Editing a minibinder against anaerobic ribonucleoside-triphosphate reductase

The target was anaerobic ribonucleoside-triphosphate reductase from Eubacteriales, possibly a single domain of it. Its site combined helices bearing aromatic and aliphatic side chains with strands and loops, including the N-terminal stretch.

Target sequence: MGFTIPRVDTLLAPYAEKSYQKYVDEYLNICDNGDKNKADEYATKKVYRDFEQGFQSWEMAFNSVGSSRGDYPFIAISFGIGTSRWETMASEVALKTRMGGQGKEGFKRPVLFPKLTFLYDANLHGKGKKLEWLFDVAIDCSSKAMYPDFLSLTGDGYIPEMYKKYGKVVSLMG

Starting binder, 76 residues: ESELEEFVEENGLSKSVFEVLLKIDSVKSLMAALLAIFLRRLIRDDDEDDDPDIAARILAAMEEANNYEEEELRRQ

The two are predicted to dock like this:
């Protein structure tokens, strides 16, 4: 029994764009000056907060709920290769939420679910590449919190071949 | 979206759930809906592909998420 959200960064991004536009409109209705830079800043912070609250809610619920049958479901998300503004934000927030743990400062506990898989593409995350900073966050998170696991989409083998030829990320469940 | 289709197929969800998710218009509501789907799955062990209860629960979760956001705005 499992629950998987593949490429969660890409799944969430169109919805984050819709939220962003609503927050821009909200700011412009409240503030008479109509400053686009301040509207962008306000809306960006609000979207970031929405991601934080969403991932925090997932982690709280997923780690608090056990099956009455004694089975814990496999709950997994994958992310990391989305390059757009909202995709990289989602990936960053998922990682930073995991690093924050659960509970009060000084009483935090490790978070085990969802299982995090960082999708690595050397052309995006390698040294000097545009998303190296995101890979650095993932490495930091892995060192502190056991996750993410890393799945290389570049190199040799079946998984990289499917990614290279078809743009598909092969994920094994069960 | 192709990622949403993959999500629905990967998890064996119905077309009615897919259509509800397509109508969602915020990331906060989508993340709440995904949580509601997960929690429903943990509680129910039967295979009901077109369960209107799931769609209704998703809509309710979206409304709860929106109400919480309004309270946070008032506090700031």
């Amino acid at each position: 029994m499992g629950f998987t959200i593949p490429r969660v960064d890409t799944l969430l991004a169109p919805y984050a764009e819709k939220s962003y536009q609503k927050y821009v409109d909200e700011y412009l209705n409240i503030c008479d000056n109509g400053d686009k830079n301040k509207a962008d800043e306000y809306a960006t912070k609000k979207v970031y907060r929405d991601f934080e609250q969403g991932f925090q809610s997932w982690e709280m619920a997923f780690n608090s709920v056990g099956s009455s049958r004694g089975d814990y479901p496999f709950i997994a998300i994958s992310f990391g290769i989305g390059t757009s503004r909202w995709e990289t934000m989602a990936s960053e927030v998922a990682l930073k939420t995991r690093m924050g743990g659960q509970g009060k400062e000084g009483f935090k506990r490790p978070v085990l679910f969802p299982k995090l898989t960082f999708l690595y593409d050397a052309n995006l995350h390698g040294k000097g590449k545009k998303l190296e900073w995101l890979f650095d966050v993932a490495i930091d998170c892995s060192s502190k919190a056991m996750y993410p696991d890393f799945l290389s989409l570049t190199g040799d083998g079946y998984i990289p071949e499917m990614y290279k030829k078809y743009g598909k990320v092969v994920s094994l469940m069960g | 979206e192709s990622e949403l289709e993959e999500f629905v197929e990967e998890n064996g969800l119905s077309k009615s759930v897919f259509e509800v998710l397509l109508k969602i218009d915020s990331v906060k509501s989508l993340m709440a809906a995904l949580l509601a789907i997960f929690l429903r799955r943990l509680i129910r062990d039967d295979d009901e592909d077109d369960d209107p209860d799931i769609a209704a629960r998703i809509l309710a979760a979206m409304e709860e998420a929106n109400n919480y956001e309004e309270e946070e705005l008032r506090r700031q």

The binder's helix 1 lay along target F3, I5 and L11, while helix 3 ran from target Y15 past W58 to F62. All structures and changes in binding were computed, and none was measured. Each candidate was built on the best design so far, called the parent sequence, and compared with it. Edits always name binder residues.

For L30K/E69L/L73V, the predicted binding verdict was strongly unfavorable. Binder L30, in helix 3, had rested against target L12 and Y15. Lysine hydrogen-bonded to Y15 but lost L12, suggesting that a charge suited this nonpolar patch poorly. The other edits, in helix 4, made no lasting target contact but could have contributed.

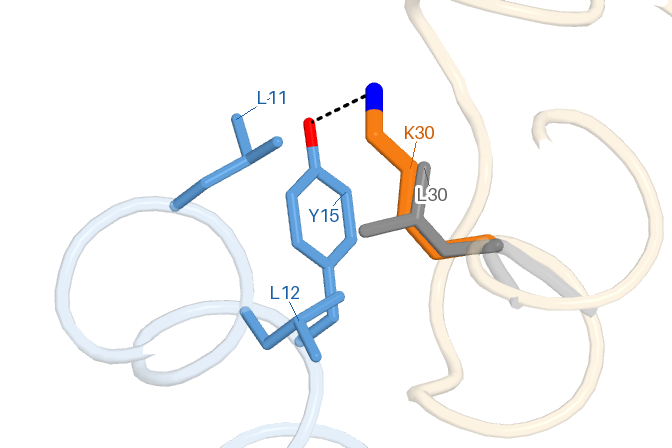
L30K near target L11, L12 and Y15, with the old side chain gray, the new one orange and target residues blue. The close-ups each come from a single predicted structure, whose polar contacts are dashed; only those that persist from model to model count as bonds in the text.

Candidate L30M/I43A had higher predicted affinity and became the parent sequence. Methionine kept position 30 nonpolar and against target Y15, and the backbone of binder I24 gained a hydrogen bond to target K18. Binder position 43 stayed off the target. The lysine candidate had also gained that bond and lost target L12, so neither change explained the opposite outcomes.

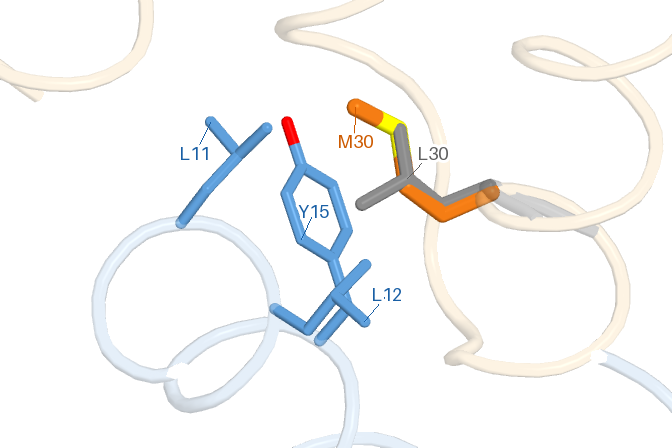
L30M beside target L11, L12 and Y15.

The modelled effect of M30S/L34Y/R74Q was very unfavorable for binding. The binder adopted a different pose: position 30 left target Y15 and only grazed R69, while position 34 moved from target W58 to A61 and F62. Shrinking one helix 3 side chain while enlarging another a turn away may have spoiled the fit. Binder position 74 had no steady contact.

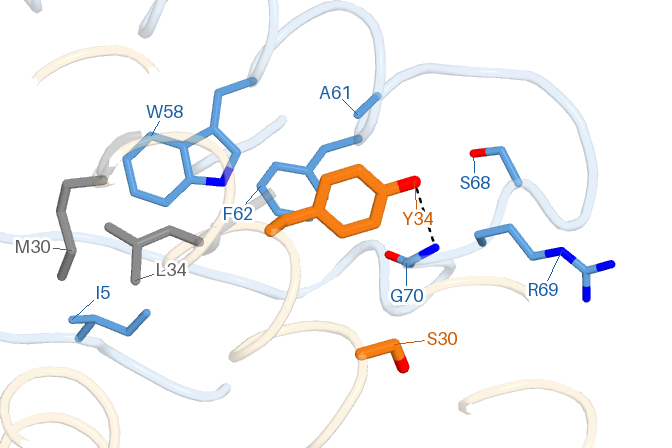
M30S and L34Y with target W58, A61, F62 and R69.

The predicted outcome of E3A/L35Q for target engagement was an improvement, and both edits were kept. In helix 1, alanine gave up a salt bridge to target R7 but still touched T10 and L11. In helix 3, glutamine stayed against target W58 and A61 and hydrogen-bonded to S57, whose hydroxyl is a natural partner for an amide. Either edit could have been responsible.

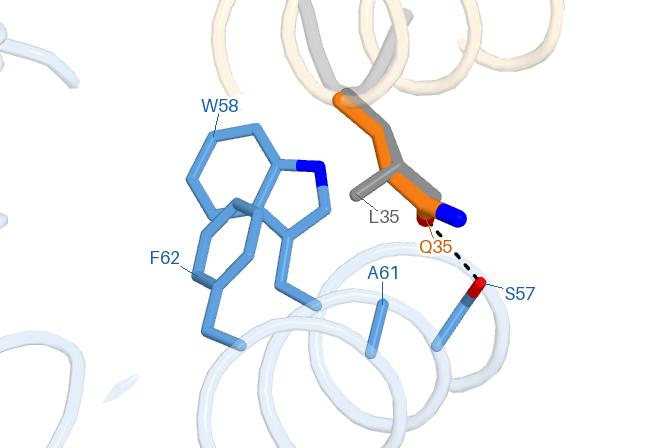
L35Q among target S57, W58, A61 and F62.

For A3Y/F7Q/M30Y, the computed verdict on binding was strongly unfavorable. Binder Y3 lost the contacts with target T10 and L11. Binder Q7 touched only target P6, where phenylalanine had covered F3, I5 and L11. Binder Y30 kept its position's contacts and added target L12, so the loss of nonpolar packing along helix 1 seemed the likelier cause.

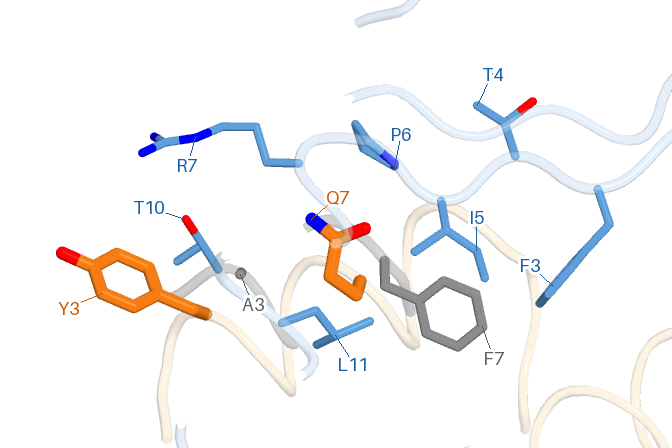
A3Y and F7Q near target F3, I5, P6, T10 and L11.

Candidate F7L/L42M showed higher modelled affinity and replaced the parent sequence. Leucine, unlike glutamine, preserved hydrophobic packing on target F3 and I5. In helix 3, methionine kept target V65, lost P73 and formed a backbone hydrogen bond to R69. Binder R41 also gained a hydrogen bond to the backbone of target G2. The credit could not be divided between the edits.

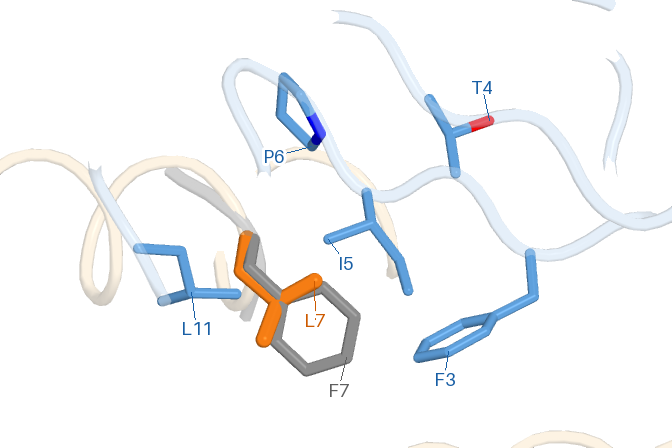
F7L beside target F3, I5 and L11.

L13F/S26A had a large unfavorable effect on predicted binding. Both positions lay in binder loops and had only brushed the target. Phenylalanine lost a faint contact with target F3, while alanine settled against target Y15 and K18. The pose shifted, and binder L21 lost its backbone hydrogen bond to target Y15. These loops may have helped position the helices.

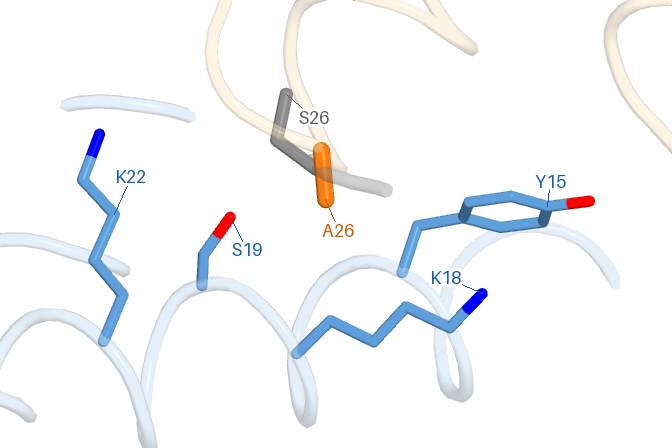
S26A near target Y15, K18, S19 and K22.

The outcome of L7F/R41Y was a loss in predicted engagement. The restored phenylalanine touched target F3 and I5, as leucine had. In helix 3, tyrosine retained the hydrogen bond to target G2 and added packing on M1 and F3. However, binder E6 lost its salt bridge to target R7, and binder E10 left target T4. Two added rings may have crowded this stretch.

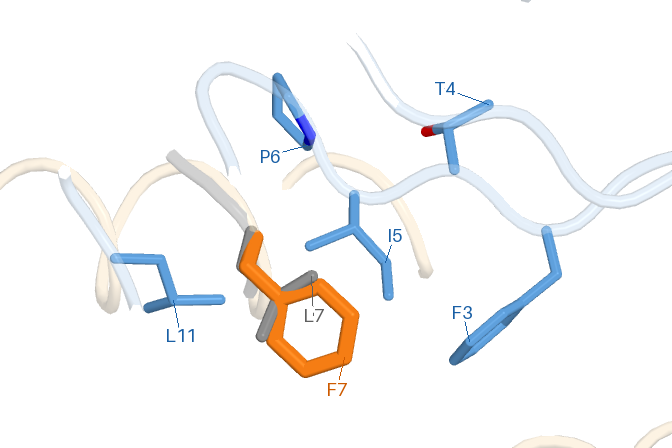
L7F beside target F3, T4 and I5.

Looking at S2T/A43E, the predicted binding verdict was unfavorable. Near the binder's N-terminus, S2 had grazed target R7, and in helix 3, A43 had grazed target R69. Neither replacement held a contact. The salt bridge from binder E6 to target R7 disappeared, while one formed from binder E69 to target K46. These changes did not clearly explain the result.

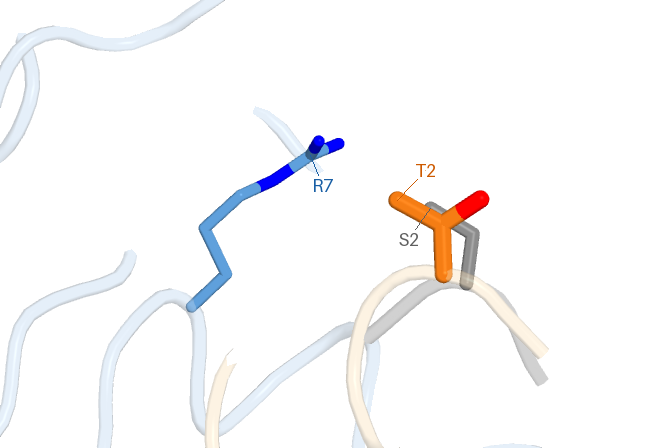
S2T with target R7.

Candidate L4D/F38Y had lower computed affinity than the parent sequence. Aspartate removed the packing of binder position 4 on target L11, and in the shifted pose binder A3 also left target T10 and L11. In helix 3, tyrosine kept target F3, F62 and I75 and added I5. A charge facing the nonpolar target L11 was a plausible cause, though it was not tested alone.

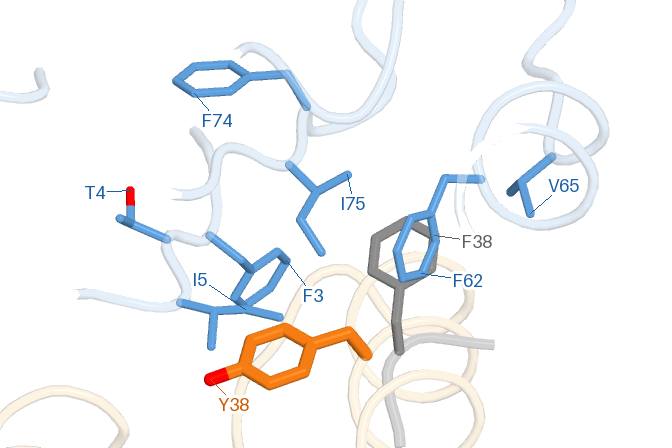
F38Y among target F3, I5, F62 and I75.

The predicted effect of K28H/Q35F was unfavorable for binding. Early in helix 3, lysine had lain against the acidic target D50, which the shorter, mostly neutral histidine scarcely reached. Phenylalanine kept target A61 and F62 but lost W58 and the hydrogen bond to S57. Its rigid ring may have fitted less well than glutamine.

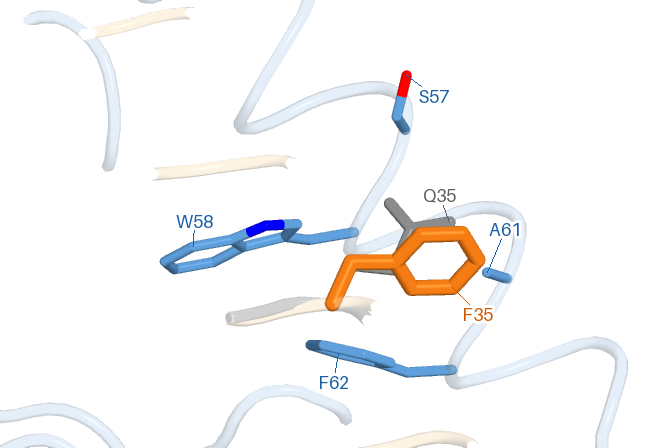
Q35F near target S57, W58, A61 and F62.

Q35I/A43I/D47E left modelled engagement about the same and was not carried forward. Binder I35 packed against target S57, W58, A61 and F62, which suggested that well-fitting nonpolar contact could stand in for glutamine's hydrogen bond. Binder position 43 still only skimmed target R69, and loop position 47 remained off the interface.

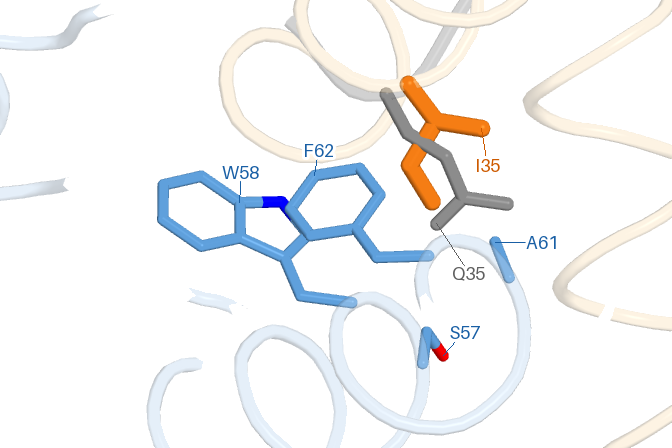
Q35I among target S57, W58, A61 and F62.

For L22E/D25G/F38G, the predicted binding verdict was favorable, and the candidate became the parent sequence. Position 22, in helix 2, remained marginal to target Y15 and K18. Loop residue G25 kept the backbone hydrogen bond to target K22 but lost the salt bridge. Removing the ring at position 38 nearly abolished its contacts with target F3, F62 and I75. Meanwhile, binder L39 and M42 reached target F62, and binder R41 reached target F3. The vacated space may have let these neighbors close in, although no edit was isolated.

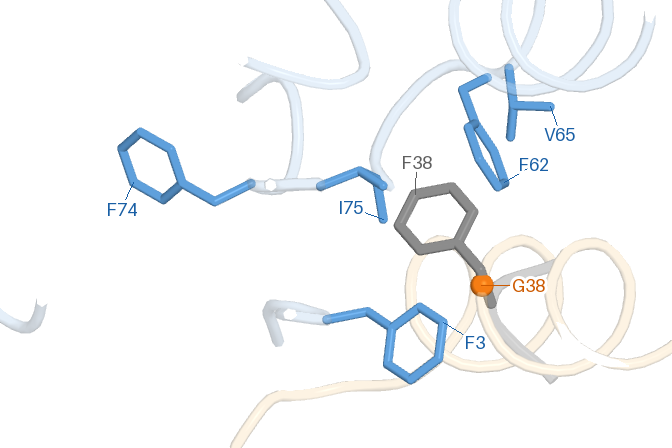
F38G near target F3, F62, V65 and I75.

Candidate K28R/E63R had lower predicted affinity. Binder R28 kept the hydrogen bond to target Q53 and added packing on D50, while position 63, in helix 4, stayed away from the target. The contacts did not account for the loss.

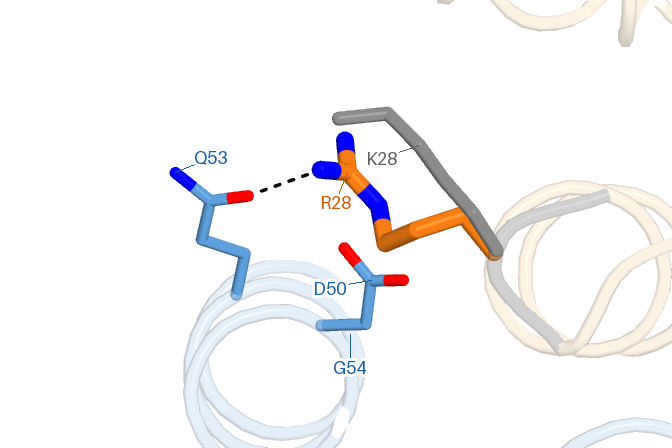
K28R beside target D50, Q53 and G54.

The computed effect of V20F/D46G/N66A on binding was roughly neutral, and the parent sequence was retained. Binder positions 20 and 66, in helices 2 and 4, had no stable target contact before or after. Glycine removed the salt bridge from binder loop residue D46 to target R69, suggesting that this pairing contributed little.

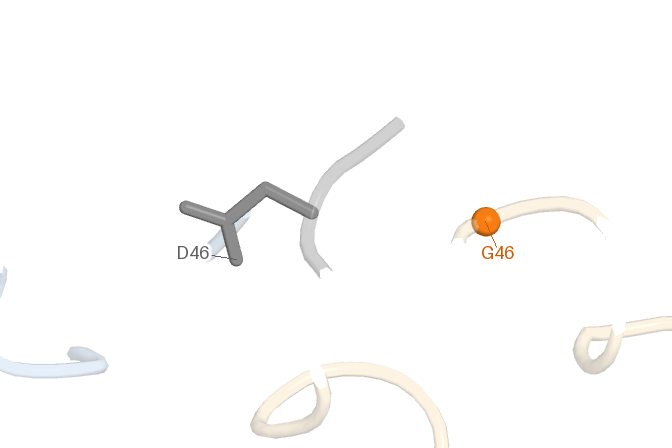
D46G, with the old binder laid onto the new pose and no target residue close enough to draw.

The best design was the L22E/D25G/F38G candidate, which carried E3A/F7L/L22E/D25G/L30M/L35Q/F38G/L42M/I43A relative to the start. It was predicted to bind far better than the starting binder, with a confidently modelled interface.

Final sequence: ESALEELVEENGLSKSVFEVLEKIGSVKSMMAALQAIGLRRMARDDDEDDDPDIAARILAAMEEANNYEEEELRRQ

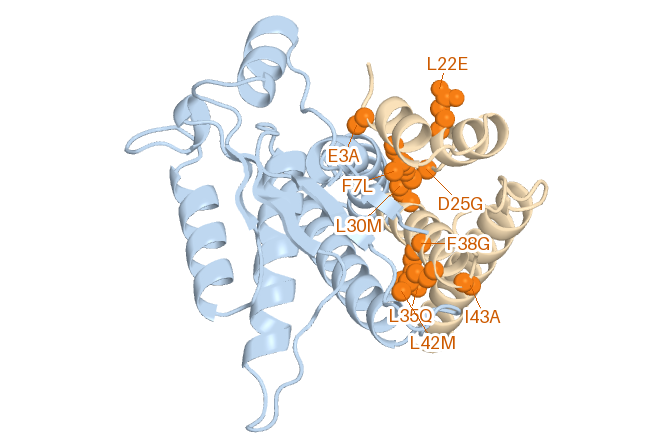
The final complex, with the target pale blue, the binder pale orange and side chains that differ from the start as orange spheres.

The predictions favored a mainly hydrophobic helix 3 face. Binder V27 and M31, never edited, sat among target L12, Y15, F51, F55 and W58. Beside them, the preferred binder residues were a flexible, nonpolar methionine at 30, leucine at 34, and glutamine or isoleucine at 35. Lysine at 28 lay near target D50 and Q53. Farther along, binder position 38 could be as small as glycine, with L39, R41 and M42 covering target F3 and F62 between them. On helix 1, the predictions favored alanine at 3 and leucines at 4 and 7, facing target F3, I5, T10 and L11.

Candidates fared worse with a charge at binder position 4 or 30, glutamine at 7, serine at 30, replacements for K28, new aromatic rings at the interface, or the paired loop edits at 13 and 26. All of these came with companion edits, so each caution remained an inference. Salt bridges from binder positions 3, 25 and 46 appeared dispensable, and added contacts alone did not ensure better predicted binding.